Designing a minibinder against a DUF3558 domain-containing protein

An isoleucine stands out from a helix rich in charged and polar residues on our target, a DUF3558 domain-containing protein from Betaproteobacteria. This helix and the nearby strands and loops form the site for a 76-residue minibinder. All structures and binding effects described here are computed, and none is measured.

Target sequence: MNRFSLFLTAAFAAAPCAVLAQNDPCEILKIEEVNTLTAGNANKARANTTKAGLECSFLDAKQNAVLTVEIRGAKLPKAELDIEAENLQKIYRTSVKPVEIGDGGFWLTSKYELFFRKNKNIVRVVMNSNSDPKTIQARTESVGRLVETRLK

Starting binder: MFSLKNPKRYNVKFEANGEPYTAEGLYYFLTYGKYTIYYQIDEDGDIDFFAFDGKTFYLLYLLTKEEVKELVESEQ

The isoleucine is target I91. Each variant changes residues of the binder and is compared with the best design so far, initially the starting binder.

1. What do D42E and Y58M do together? Binder D42 forms a salt bridge with target K51, and Y58 lies against target K75 and L76. The variant scores far below the starting binder and has no dependable pose. The longer acid may fit poorly, or methionine may be a poor substitute for a broad ring.

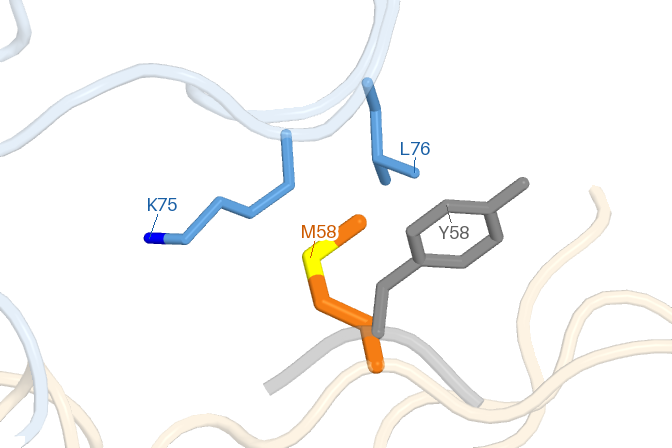
Y58M overlaid on the earlier pose near K75 and L76, with the old side chain gray, the new one orange and target residues blue. These views use one predicted model apiece and draw its polar contacts as dashes; some don't hold up in repeat predictions, and the text doesn't count them.

2. How does the design respond to L4Y and Q40L? Neither original residue keeps steady contact with the target. The variant scores level with the starting binder, which stays in place. The pose shifts: L40 reaches target F4, binder M1 meets target K90 and I91, and binder Y32 hydrogen-bonds to target D82, while binder L59 leaves target K51. These gains and losses may cancel.

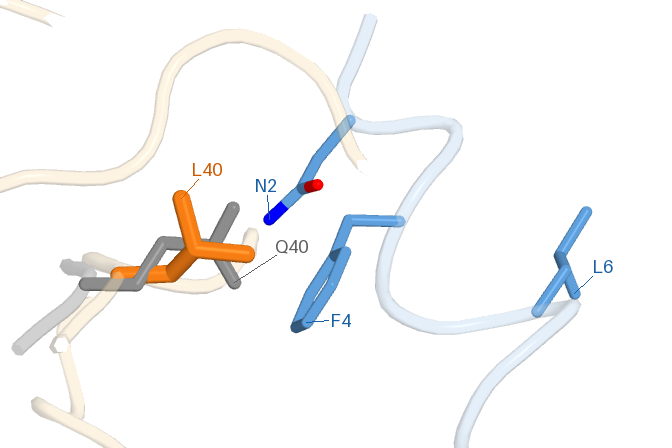
Q40L with target N2, F4 and L6.

3. What follows from Y35K and E43Q? Binder Y35 covers target L76 and I83, while E43 only grazes target F7. The pair is predicted to diminish binding sharply, and the binder's placement becomes uncertain. Putting a charge where a ring covered nonpolar side chains is the likelier cause, though neither change is tested alone.

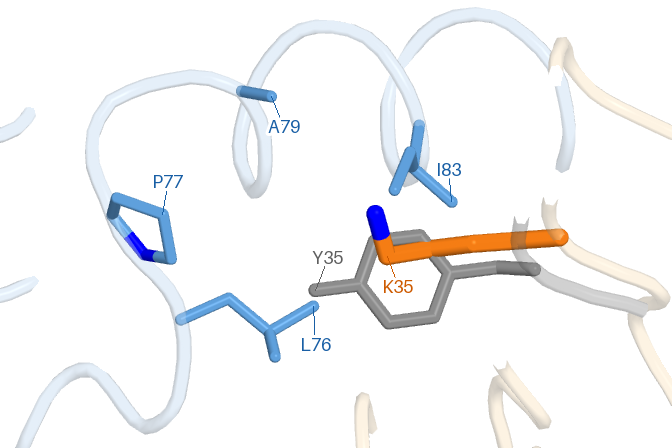
Y35K with target L76, P77, A79 and I83.

4. How do L4N and Y61R fare? Binder L4 has no lasting target contact, while Y61 rests on target E84 and hydrogen-bonds to N87. This variant scores above the starting binder, so both changes carry forward. R61 forms salt bridges with target E70 and E84, but sits near the like charge of R124. Binder M1 gains target K90 and I91, and binder L30 loses N87. N4 makes no steady contact, yet could matter by putting a polar side chain in a loop, so the credit cannot be divided.

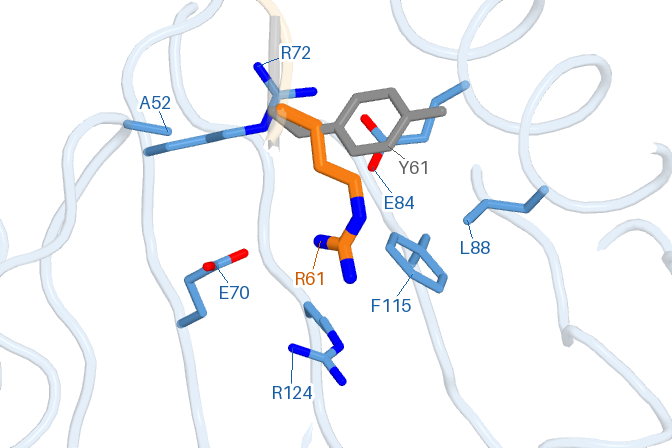
Y61R with target E70, R72, E84 and R124.

5. What happens with F29M and A51Y? Binder F29 sits against target N87, K90 and I91, with a backbone hydrogen bond to K90, and A51 just brushes target L76. Predicted binding is greatly diminished, with no reliable pose. Flexible methionine may fit the helix less well, or the much larger tyrosine may crowd its neighbors.

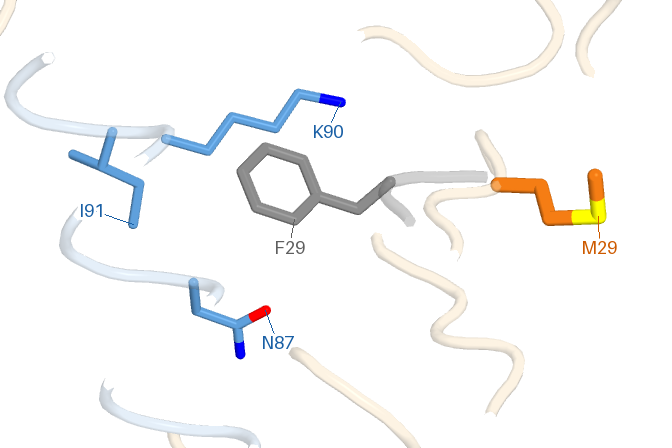
F29M overlaid on the earlier pose beside target N87, K90 and I91.

6. What comes of two histidines, L60H and R61H? Binder L60 touches target L76 and E80 and hydrogen-bonds through its backbone to R72, while R61 pairs with target E70 and E84. The variant falls far below the best design so far. In a different pose, the H60 backbone bonds to target K51, and H61 touches A52 and R72 and hydrogen-bonds to E84. Losing both the leucine's packing and the salt bridges may dislodge this strand.

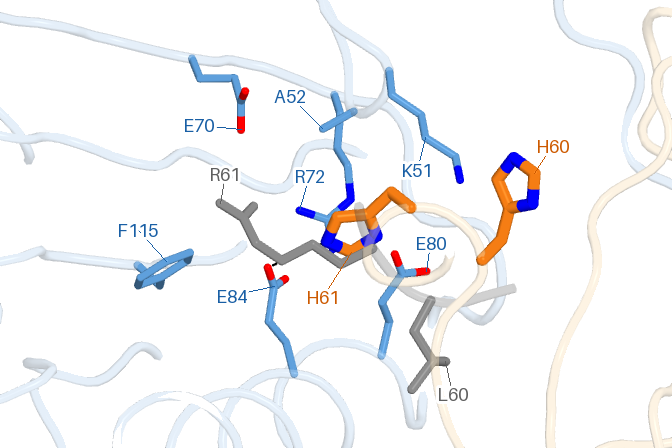
L60H and R61H with target K51, A52, R72, E80 and E84.

7. Where do F2M and L63Y lead? Binder L63 lies against target I91, which F2 touches only lightly. Together they are predicted to diminish binding. The pose shifts, M2 has no steady contact, and Y63 turns to target L88 and a hydrogen bond with E84. Binder M1 also leaves K90 and I91, so thinner cover of I91 may outweigh the new contacts.

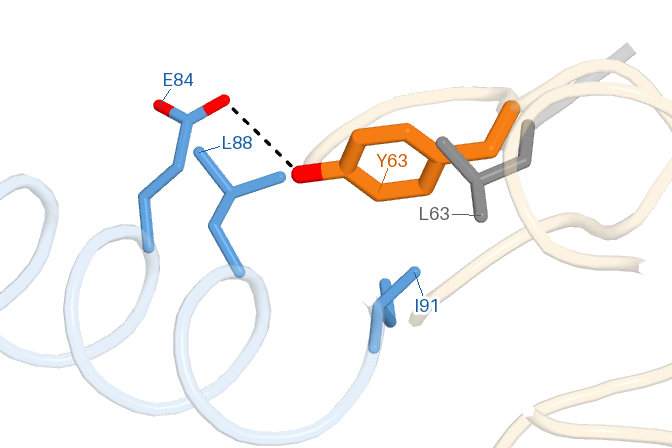
L63Y with target E84, L88 and I91, the old binder overlaid on the new pose.

8. What is the effect of Y35R and L60I? Binder Y35 covers target L76 and I83, and L60 contacts target L76, E80 and, through its backbone, R72. The score lands well below that of the best design so far. R35 still reaches L76 and I83, while I60 keeps the backbone bond but loses L76 and E80. Binder R61 also nears the like charge of R72. Isoleucine branches closer to the backbone and may lack leucine's reach, though the charge at 35 could also cost.

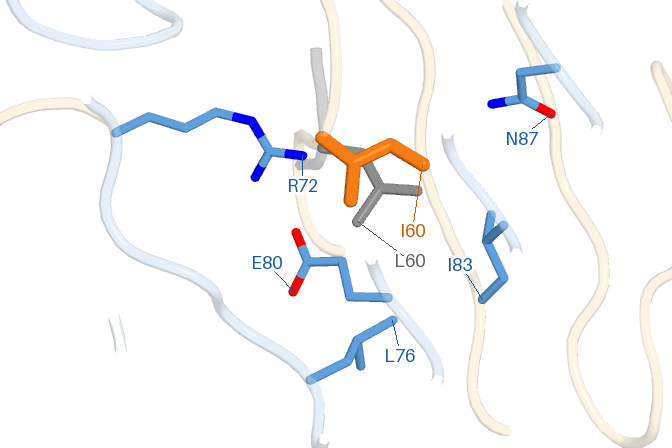
L60I with target R72, L76, E80 and I83.

9. How do F29Q and Y58W compare? Binder F29 lies across target N87, K90 and I91, and Y58 meets target K75 and L76. A steep drop in binding is predicted, and no pose can be trusted. Polar glutamine probably suits I91 poorly, and tryptophan may be too bulky at 58.

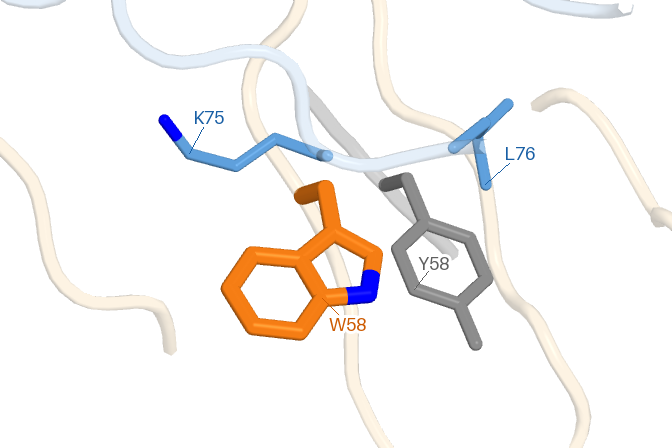
Y58W with target K75 and L76.

10. What about F49I with E75L? Binder F49 touches target I91, and binder E75 forms a salt bridge with target R93. The variant scores far lower, without a well-defined pose. Isoleucine may not reach as far as the ring, and leucine cannot form the salt bridge, so either change could be responsible.

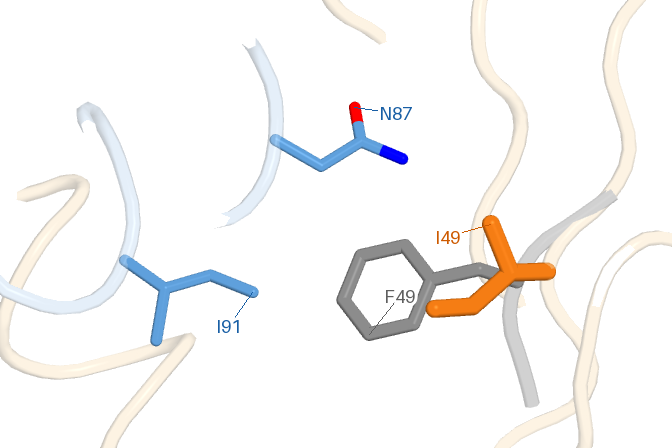
F49I overlaid on the earlier pose near target N87 and I91.

11. What results from the smaller side chains of Y32S and L60A? Binder Y32 spans target D82, I83 and E86, while L60 rests on target L76 and E80 and bonds to R72. Predicted binding falls heavily, and the complex has no settled arrangement. Both changes remove much of a side chain, probably leaving gaps along the helix.

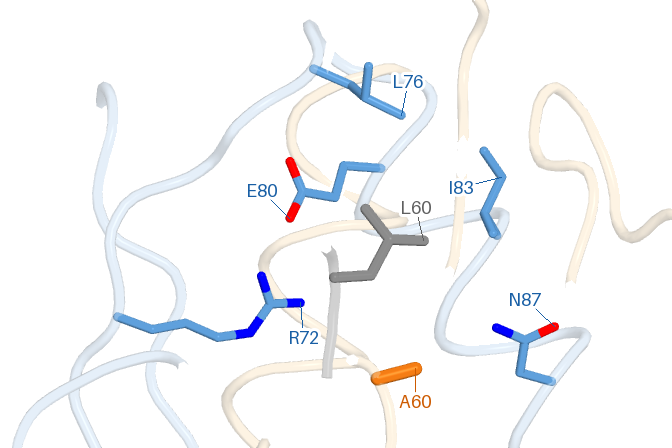
L60A overlaid on the earlier pose with target R72, L76, E80 and I83.

12. How does the binder take N17Y and Y58I? N17 is a loop residue without steady target contact, whereas Y58 lies on target K75 and L76. This pair scores far below the best design so far and yields no convincing pose. Suspicion falls on position 58, where being nonpolar may not be enough, but an effect of Y17 is not excluded.

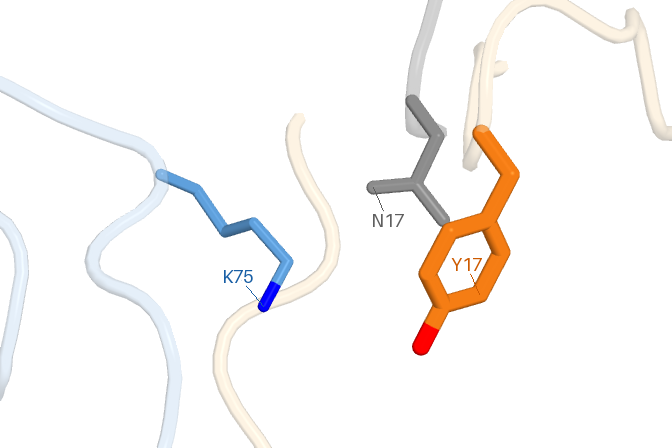
N17Y overlaid on the earlier pose near target K75.

13. What do Y32E and L62I bring? Binder Y32 contacts target D82, I83 and E86, and L62 touches target K51. The changes are predicted to diminish binding. I62 keeps K51, while E32 keeps I83 and E86 but loses D82. Its negative charge now sits close to E86, making repulsion a plausible cause.

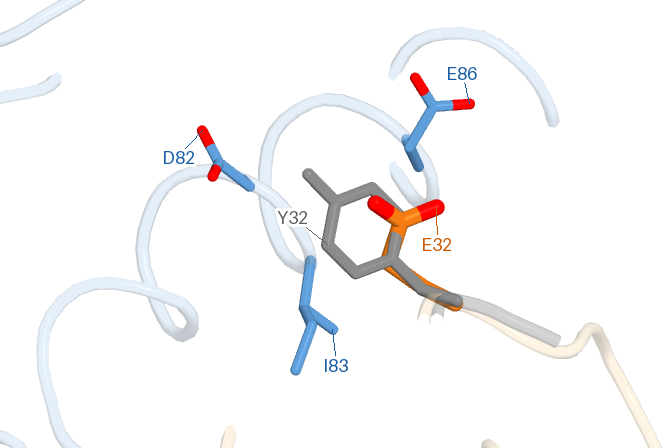
Y32E with target D82, I83 and E86.

14. What happens when F29L accompanies R61Y? Binder F29 contacts target N87, K90 and I91, and R61 pairs with target E70 and E84 near R124. The combination is predicted to boost binding and becomes the best design so far. L29 keeps the ring's contacts and the backbone bond to K90. The restored Y61 lies against target R72, E84 and L88 and hydrogen-bonds to N87. Binder L30 regains N87, although binder L63 loses I91 and binder E75 loses R93. Leucine may fit the helix more snugly, but its share is not isolated.

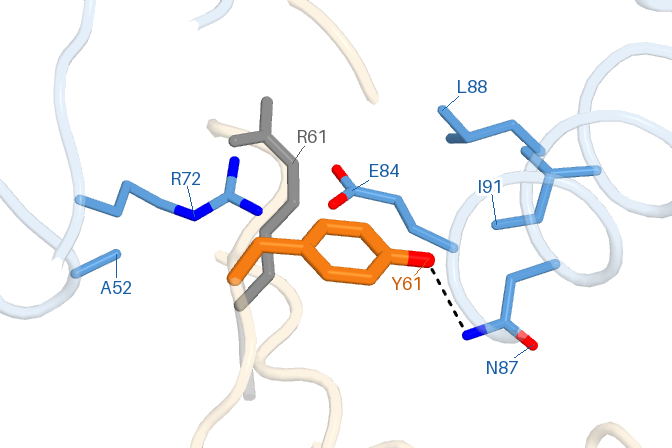
R61Y with target R72, E84, N87 and L88, the old binder overlaid on the new pose.

15. How does N17D combine with Y61R? Binder N17 has no steady partner, while Y61 touches target R72, E84 and L88 and bonds to N87. Predicted binding is essentially unchanged, and neither change is kept. D17 stays clear of the target. R61 recovers the salt bridges to E70 and E84 but sits near positive R72 and R124. Attraction and repulsion may offset each other, leaving arginine roughly equal to tyrosine.

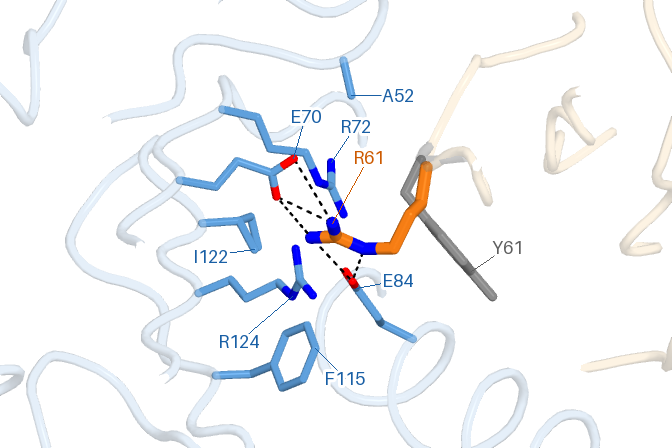
Y61R with target E70, R72, E84 and R124.

16. And D48E with Y61R? Binder D48 both leans on target K51 and forms a salt bridge with it, and Y61 contacts target R72, E84, N87 and L88. The variant scores below the best design so far. E48 keeps the salt bridge but loses the packing, and binder M1 leaves target I91. R61 has the same partners as in variant 15, which points toward the longer acid as the cost.

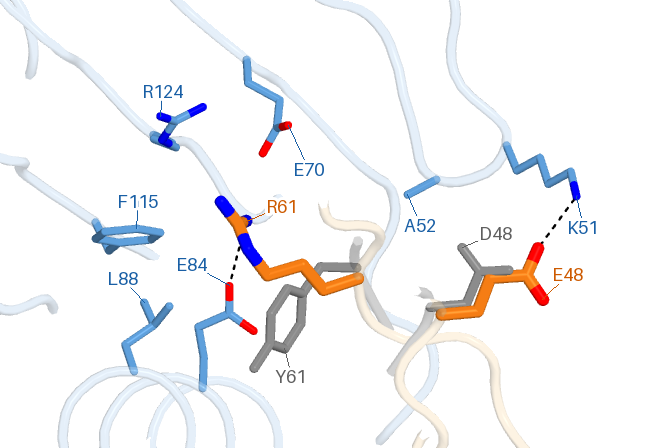
Y61R and D48E with target K51, E70, E84 and R124.

17. What do I37F and L60I produce? Binder I37 touches target I83, and L60 meets target L76, E80 and R72. Binding is predicted to diminish greatly, with no credible pose. Phenylalanine may crowd I83, and the presence of L60I in variant 8 as well suggests that leucine's shape matters.

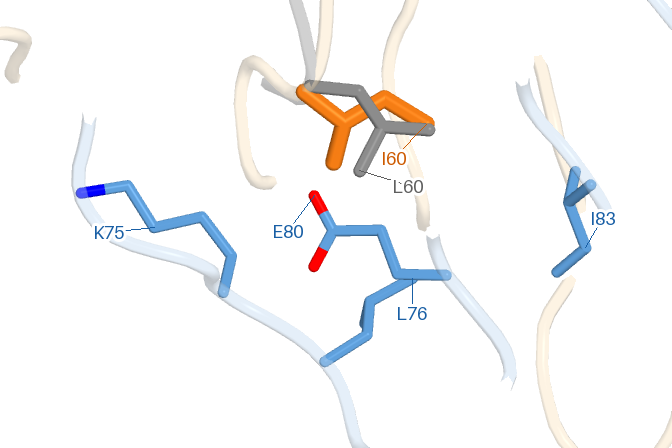
L60I with target K75, L76, E80 and I83.

18. How do M1V and F49I turn out? Binder M1 reaches target K90 and I91, and F49 also touches I91. The pair scores far below the best design so far, and its position on the target is unresolved. Both replacements are shorter and may leave I91 uncovered. F49I is shared with variant 10, strengthening the inference against it.

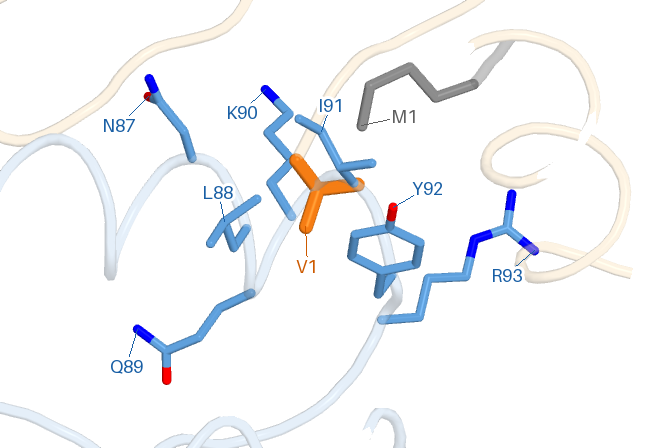
M1V overlaid on the earlier pose with target K90, I91 and Y92.

19. What is the outcome of Y21R and Y58K? Binder Y21 only skims target N2, while Y58 rests on target K75 and L76. A large loss of binding is predicted, again without a reliable pose. Lysine could be repelled by K75, though the results with uncharged replacements suggest that losing tyrosine's shape is the common problem. Y21R may contribute too.

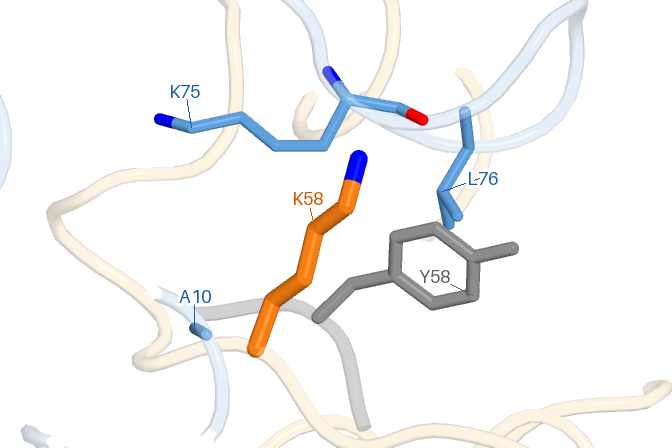
Y58K overlaid on the earlier pose near target K75 and L76.

The best design overall is variant 14, which scores above the starting binder and has a confidently predicted interface. With position 61 back to tyrosine, it differs from the start only by L4N and F29L.

Final binder: MFSNKNPKRYNVKFEANGEPYTAEGLYYLLTYGKYTIYYQIDEDGDIDFFAFDGKTFYLLYLLTKEEVKELVESEQ

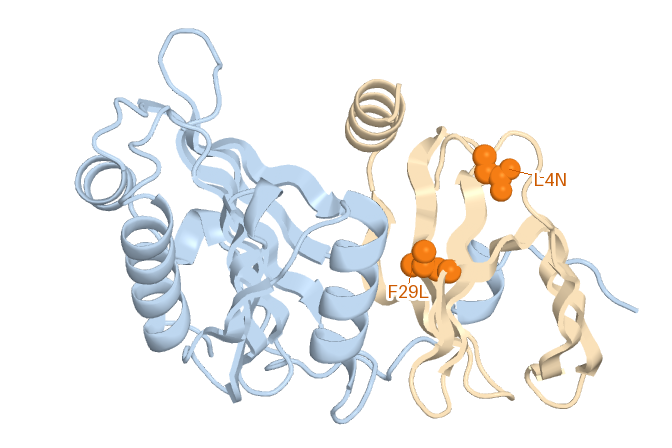
The final complex, with the target pale blue, the binder pale orange and the side chains that differ from the start as orange spheres.

What does this target want? Since the changes come in pairs, preferences at single positions remain inferences. The predictions favor nonpolar cover for target I91, supplied by binder M1, F2, L29, F49 and L71. Position 29 accommodates leucine or phenylalanine, while variants with methionine or glutamine there, or isoleucine at 49, score far lower.

Around target K75, L76 and I83, the predictions favor tyrosines at binder 32, 35 and 58, isoleucine at 37 and leucine at 60, whose backbone bonds to target R72. Every variant replacing Y58 or L60 scores far lower, even with another nonpolar residue. They also argue against a positive charge at 35 and against an acid or a small side chain at 32, beside target D82 and E86.

Binder position 61 faces mixed charges and accepts tyrosine or arginine, so extra salt bridges need not boost predicted binding. At target K51, the favored designs keep short aspartates at binder 42 and 48. They also retain the salt bridge from binder E67 to target R124 and the backbone bond from binder T22 to target N2, though neither binder residue is varied. Overall, the predictions favor side chains that fit closely over the target's nonpolar patches and avoid unbalanced like charges.